Biochemist: The target is an antitoxin Xre/MbcA/ParS-like toxin-binding domain-containing protein from Pseudomonadota.

Target sequence: MNQPLFNTVSDDYIGFHKEGVKKVVNFLNFHNNEVSKATGQTVKSIRYDERMPRELKERLEEIGNLINLTANYFQGDLEKTTLWFNTRNPLLGDMSPKEMIAFGRYEKLRKFILNAISGIKP

Starting Fv, numbered sequentially along each chain: VH: EVQLVESGGGLVQPGRSLRLSCAASGFTLSDYSMHWARQVPGKGLEWVSGIDGVYGLIEYADSVKGRFAMSRDNAKNSLYLEMNSLRTEDTALYYCAKELETERLWYYNGMDVWGQGTTVTVSS VL: DIQMTQSPSSLSASVGDRVTITCRASQSISDLLSWYQQKPGKAPKLLINSASTLQSGVPPWFSGSGSGTDFTLTISSLQPEDFATYYCQQYLNTPLTFGQGTKVEIK

Backbone model:
Amino acid sequence: MNQPLFNTVSDDYIGFHKEGVKKVVNFLNFHNNEVSKATGQTVKSIRYDERMPRELKERLEEIGNLINLTANYFQGDLEKTTLWFNTRNPLLGDMSPKEMIAFGRYEKLRKFILNAISGIKP
Amino acid sequence: EVQLVESGGGLVQPGRSLRLSCAASGFTLSDYSMHWARQVPGKGLEWVSGIDGVYGLIEYADSVKGRFAMSRDNAKNSLYLEMNSLRTEDTALYYCAKELETERLWYYNGMDVWGQGTTVTVSS
Amino acid sequence: DIQMTQSPSSLSASVGDRVTITCRASQSISDLLSWYQQKPGKAPKLLINSASTLQSGVPPWFSGSGSGTDFTLTISSLQPEDFATYYCQQYLNTPLTFGQGTKVEIK
């Protein structure tokens, strides 16, 4: 009956599976220092060509999948999804979802989104 | 059937305190986000404070922050606004209001049920 | 803070007229906007939520449109009971700001 939350999959609304994980950075409008904090990579190691560090790619893919899941919840409305990611949320300690990612708080944001989409009240 | 009834308004001098109450009937108050709003007679509406229905998180307008305290008593199905250090600009009709059912990712919503209000006059 | 600017501030109209009231947000708020009707001595009544969703019990000659920054409340055929003040309100973020109101008066 209930599917595990970790099995939730969505369409590639921001296009990063096809066009690369730079789409995730572009969606969040991150500078390199924000990418560094969000992914645990040094600023100097950040690159998006074929020499991209595997861990950088994997962490951006995780973030991209979460953005796509959120966009799916908004029925593919990317403008509304972008607005949500940029808007201060009191349940996130007055941070925006974008800021949660930029300050390395991805896992807290992920749990918040998955709980909200599943209908689970804390 | 769903109703909100405010009480506790009156005439007070600047610097004094007043406590407003809002009694809810026909629904469980703690299932919804709740708000206080105010209106100077013949003027527009101003949001004052709100309490989240899930976590009980409370927010205030900058004009009242530090002076007003909102609270909720679930056993009495009632909402309160403790107003301290009152100023003449706090003079208004005060409403309590209930949000529509909450969207899961968006924290706020429109307010579908309002009380009739209670008048607060702050005058020397 | 998100400012909401309504226009006009007042208007005069006759029964049967088409009335249009606009509301502009100082930033994009998507469709997170409500319209309220308030009659003298009464509490506000929610007419429209999510920019365009007509609330239960609201007459079908009310409609709302818009997204982003520009929103419209339309009364397609004004009735005697529709003479009131109308407010928009954004609920993207606190403070939950209202427009200044539009008073609709009988001509």

Structural biologist: All structures and binding outcomes here are computer predictions, not measurements.

Biochemist: The first variant is VH G53S/T102G, in CDR-H2 and CDR-H3. Neither original residue has a steady target contact. What happens?

Structural biologist: Predicted binding is improved, and this becomes the incumbent. The new residues make no steady contact either. Elsewhere, VL N93 gains packing against target R88 and loses a hydrogen bond to its backbone. The benefit may come through loop shape, but I can't credit either mutation alone.

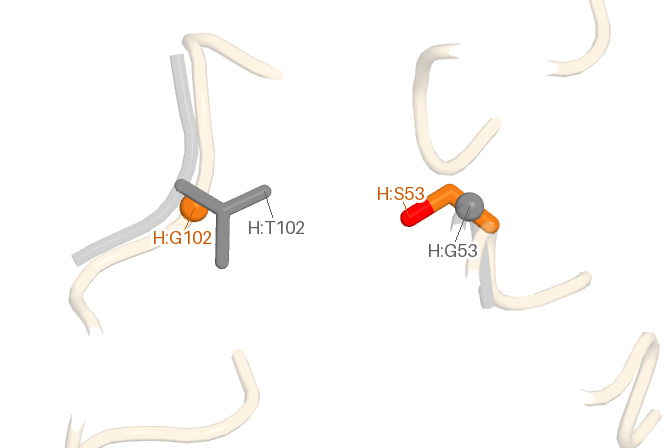
VH G53S/T102G, with old side chains gray and new ones orange; target residues, blue in close-ups, are too distant to appear. These views use one predicted model apiece and draw its polar contacts as dashes; the text counts only contacts that most of the models share.

Biochemist: What about VL S30T/N93Q? S30, in CDR-L1, grazes target K80 and L83, while N93, in CDR-L3, packs against and hydrogen-bonds to target R88.

Structural biologist: It underperforms badly in silico. T30 packs against target E79, K80 and L83, but Q93 only brushes target T87. The longer amide may be misplaced for bonding to R88, though T30 could share the blame.

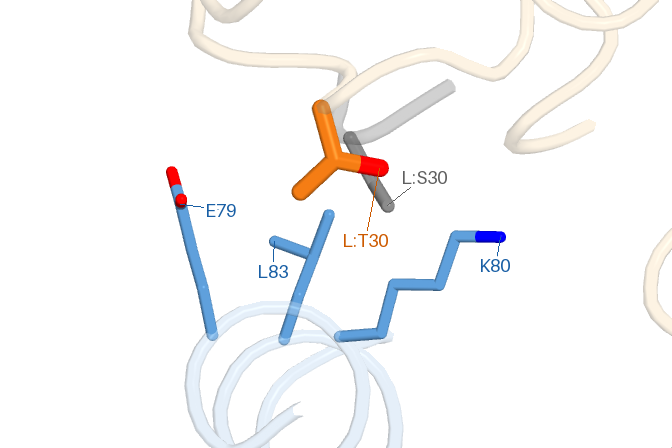
VL S30T with target E79, K80 and L83.

Biochemist: And VL S30K alone, replacing that serine beside target K80 and L83?

Structural biologist: Predicted binding is sharply reduced, with no reliable pose. A larger side chain may crowd this edge, and lysine would also bring positive charge near target K80.

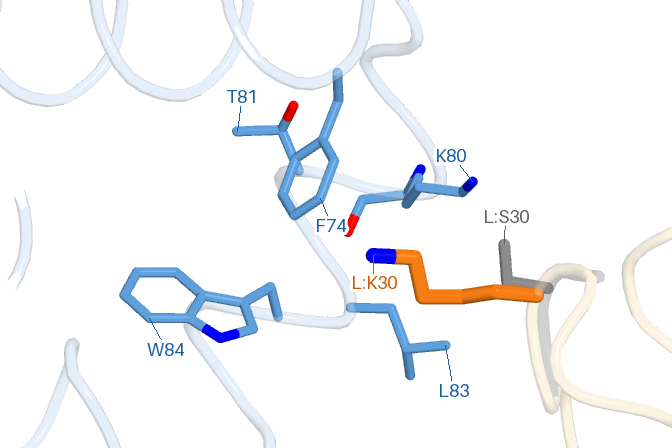
VL S30K laid onto the earlier design's pose, with target F74, K80, L83 and W84.

Biochemist: In CDR-H3, VH L105 packs against target Y73, F74, W84 and A116, and its backbone hydrogen-bonds to W84. VH W106 contacts target F74, K80, L83 and W84. How does L105P/W106H fare?

Structural biologist: The pair is predicted to be very harmful, and no convincing pose emerges. Proline restricts the backbone and lacks an amide hydrogen, while histidine is smaller and more polar than tryptophan. Either could spoil the fit to this hydrophobic patch.

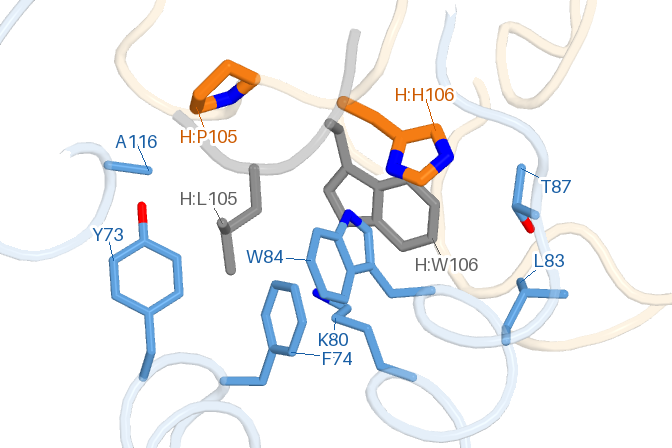
VH L105P/W106H laid onto the earlier design's pose, with target Y73, F74, L83 and W84.

Biochemist: Take VH Y107G/VL L92D. Y107 rests on target P90 and L91, and L92, in CDR-L3, on target L83 and T87.

Structural biologist: That is expected to hurt a great deal, and the complex can't be placed with confidence. Glycine removes an aromatic ring and aspartate puts charge where leucine packs, so both plausibly cost nonpolar contact.

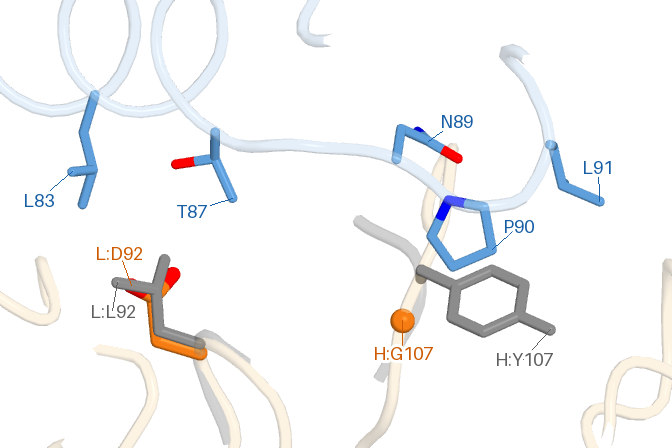
VH Y107G/VL L92D laid onto the earlier design's pose, with target L83, T87, P90 and L91.

Biochemist: VL I29, in CDR-L1, has only a glancing contact with target L83. What does I29E do?

Structural biologist: It is predicted to diminish binding. E29 grazes L83 too, so the contacts don't explain the loss. Perhaps isoleucine supports the loop from within, where a charge fits poorly.

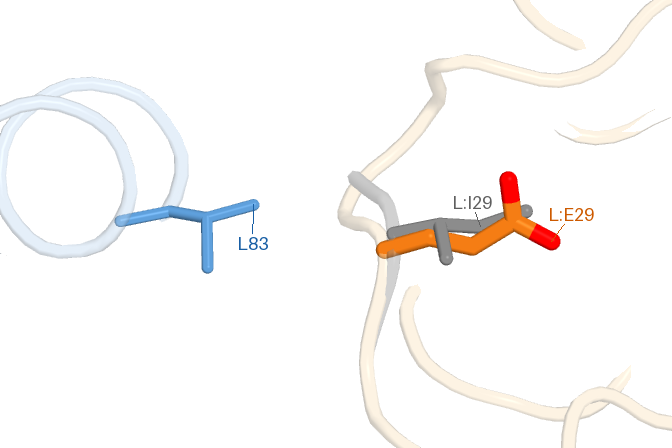
VL I29E with target L83.

Biochemist: How about VH L105M, replacing the leucine that lies against target Y73, F74, W84 and A116?

Structural biologist: Predicted binding is essentially unchanged, so the incumbent stays. Methionine keeps that packing and the backbone hydrogen bond to W84. A flexible hydrophobic side chain of similar size apparently serves as well.

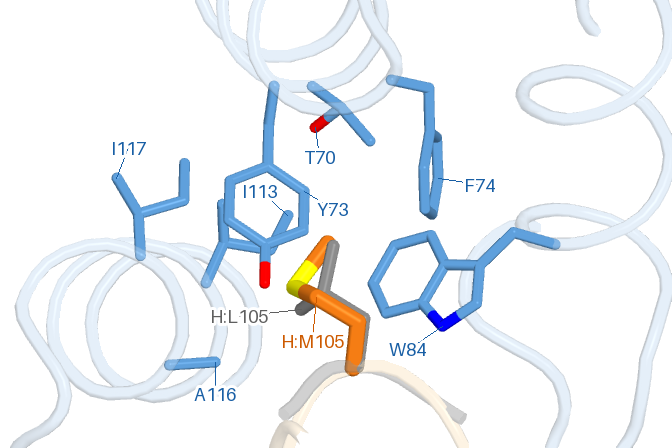
VH L105M with target Y73, F74, W84 and A116.

Biochemist: In the incumbent, VH Y108 of CDR-H3 hydrogen-bonds to target R88. What comes of Y108D?

Structural biologist: Predicted binding is greatly reduced, leaving no trustworthy pose. Aspartate might seem a natural partner for arginine, but it is much shorter than tyrosine. It may fall short of R88 while also removing a ring that supports the loop.

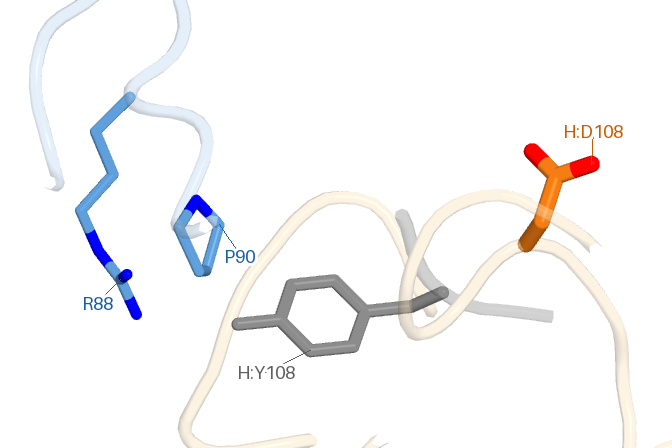
VH Y108D laid onto the earlier design's pose, with target R88 and P90.

Biochemist: And VH W106F? The tryptophan packs against target F74, K80, L83 and W84.

Structural biologist: This variant outperforms the incumbent in silico and replaces it. F106 packs against target Y73, F74, W84, A116 and I117, and takes over the backbone hydrogen bond to W84. Its neighbors shift too: VH L105 moves to target F112 and A116, and VH Y107 to roughly the tryptophan's former site. The smaller ring seems to let CDR-H3 reseat with an aromatic residue in the hydrophobic patch between the helices.

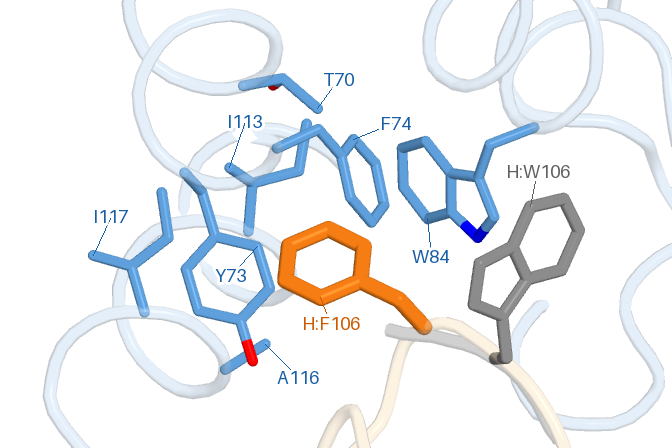
VH W106F with target Y73, F74, W84, A116 and I117.

Biochemist: With VH L105 now against target F112 and A116, what does L105R do?

Structural biologist: It is expected to hurt binding. R105 keeps A116, touches target G119 and hydrogen-bonds to its backbone, but loses F112. The new polar contact probably doesn't repay the lost hydrophobic packing.

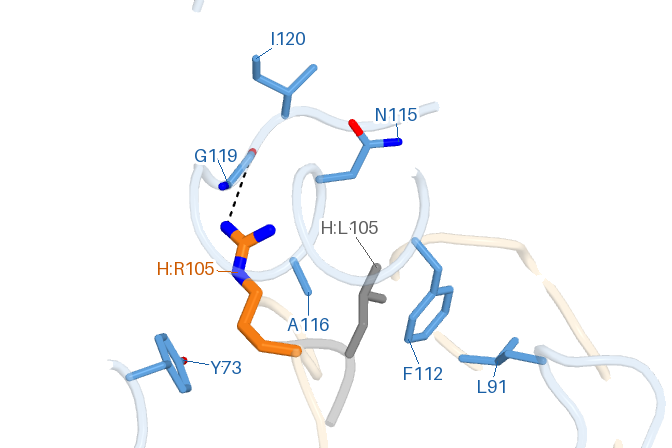
VH L105R with target F112, A116 and G119.

Biochemist: Consider VH L57F/VL L92Y. L57, in CDR-H2, sits on target P90 and L91, and L92 still sits on target L83 and T87.

Structural biologist: Together they are predicted to diminish binding severely, and the pose becomes uncertain. The rings may be too bulky for sites that accommodate leucine, but I can't say which matters more.

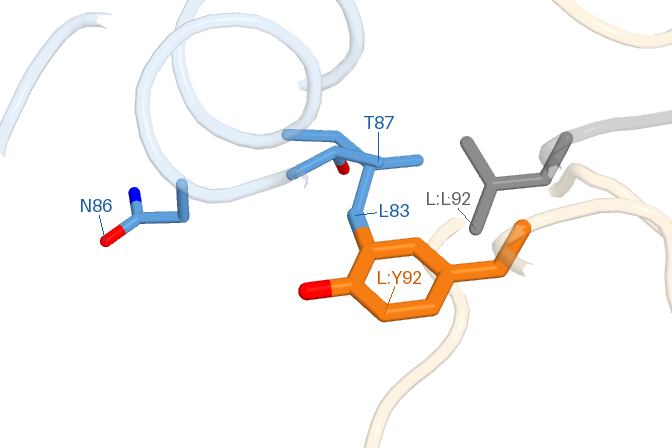
VL L92Y with target L83, N86 and T87.

Biochemist: What about VH F106V/VL L32I? F106 occupies the patch around target W84, while L32, in CDR-L1, just brushes target K80 and L83.

Structural biologist: The variant underperforms in silico. V106 retains only target F74 and loses the backbone hydrogen bond, and VH V54 leaves target P122. VL I32 and D31 gain packing on target K80, and VH R104 on target A116, evidently without compensating. Valine looks too small for the patch, although the mutations aren't separated.

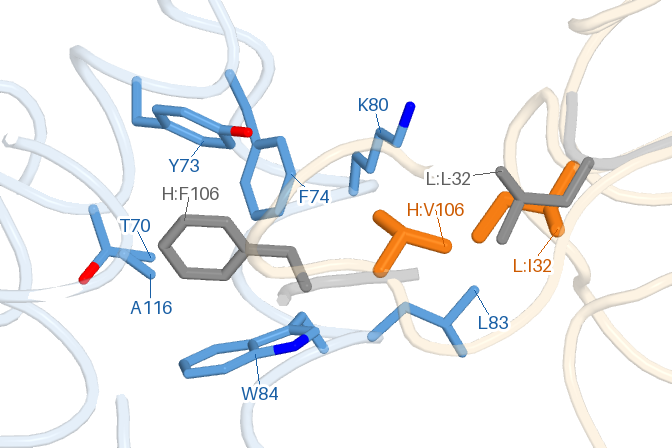
VH F106V/VL L32I with target Y73, F74, K80, L83 and W84.

Biochemist: VH Y107 now packs against target F74, K80 and W84, and hydrogen-bonds to the backbone of K80 and W84. VL L92 contacts target L83 and T87. How does VH Y107T/VL L92F fare?

Structural biologist: Predicted binding is heavily reduced. T107 gives up those contacts and touches only target L91, while F92 keeps the leucine's partners. New packing of VH R104 on target A116 and VH L105 on target I113 doesn't rescue it. I suspect the missing tyrosine most, but F92 may contribute.

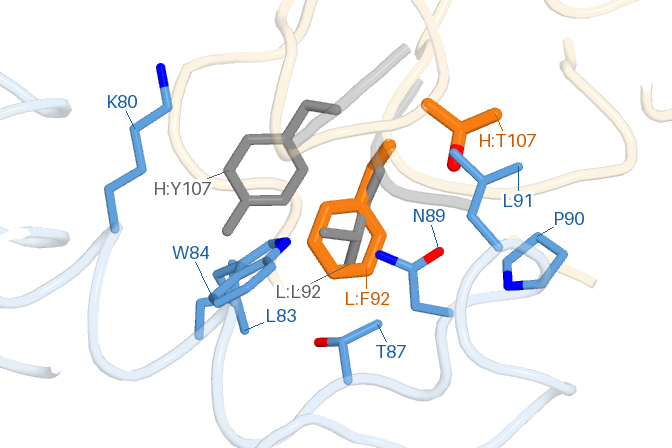
VH Y107T/VL L92F with target K80, L83, W84, T87 and L91.

Biochemist: And VL T94Y, in CDR-L3? The threonine now makes only slight contact with target R88.

Structural biologist: It is predicted to be harmless, with no clear gain, so the incumbent stands. Y94 has no steady target contact, though VH R104 picks up packing on target A116. Position 94 appears peripheral in this arrangement.

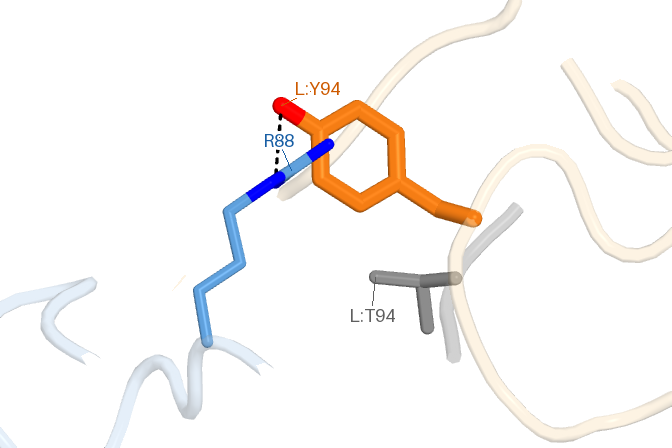
VL T94Y with target R88.

Biochemist: Which design comes out best overall?

Structural biologist: The one carrying VH G53S/T102G/W106F, with VL unaltered. Its predicted binding is greatly improved over the start, and its modelled interface is confident.

Its sequence: VH: EVQLVESGGGLVQPGRSLRLSCAASGFTLSDYSMHWARQVPGKGLEWVSGIDSVYGLIEYADSVKGRFAMSRDNAKNSLYLEMNSLRTEDTALYYCAKELEGERLFYYNGMDVWGQGTTVTVSS VL: DIQMTQSPSSLSASVGDRVTITCRASQSISDLLSWYQQKPGKAPKLLINSASTLQSGVPPWFSGSGSGTDFTLTISSLQPEDFATYYCQQYLNTPLTFGQGTKVEIK

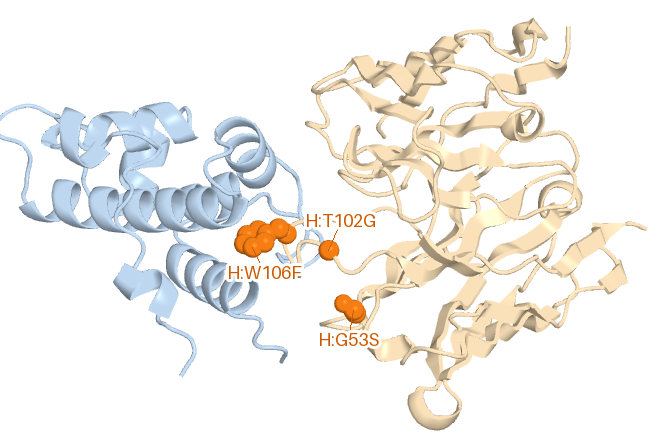
The final complex, with the target pale blue, the binder pale orange and the side chains changed from the start as orange spheres.

Biochemist: So what does this target want from a binder?

Structural biologist: The predictions favor hydrophobic and aromatic CDR-H3 side chains against its helices. At VH 106, phenylalanine suits the patch of target Y73, F74, W84, A116 and I117. Beside it, tyrosine at VH 107 combines packing with hydrogen bonds to the target backbone, and leucine at VH 105 covers target F112 and A116.

Around that core, they favor keeping the leucines at VL 92, on target L83 and T87, and VH 57, on target P90 and L91, though both are only changed alongside other mutations. VH V54 and Y55 reach target P122. Among polar contacts, VH E103 and VL D31 form salt bridges with target K80, and VL N93 hydrogen-bonds to target R88.

The predictions argue against charge at VL 29, VL 30, VH 105 and VH 108. Less certainly, since the evidence comes from paired mutations, they also disfavor proline at VH 105, small side chains at VH 106 or 107, rings in place of the flanking leucines, and a longer amide at VL 93.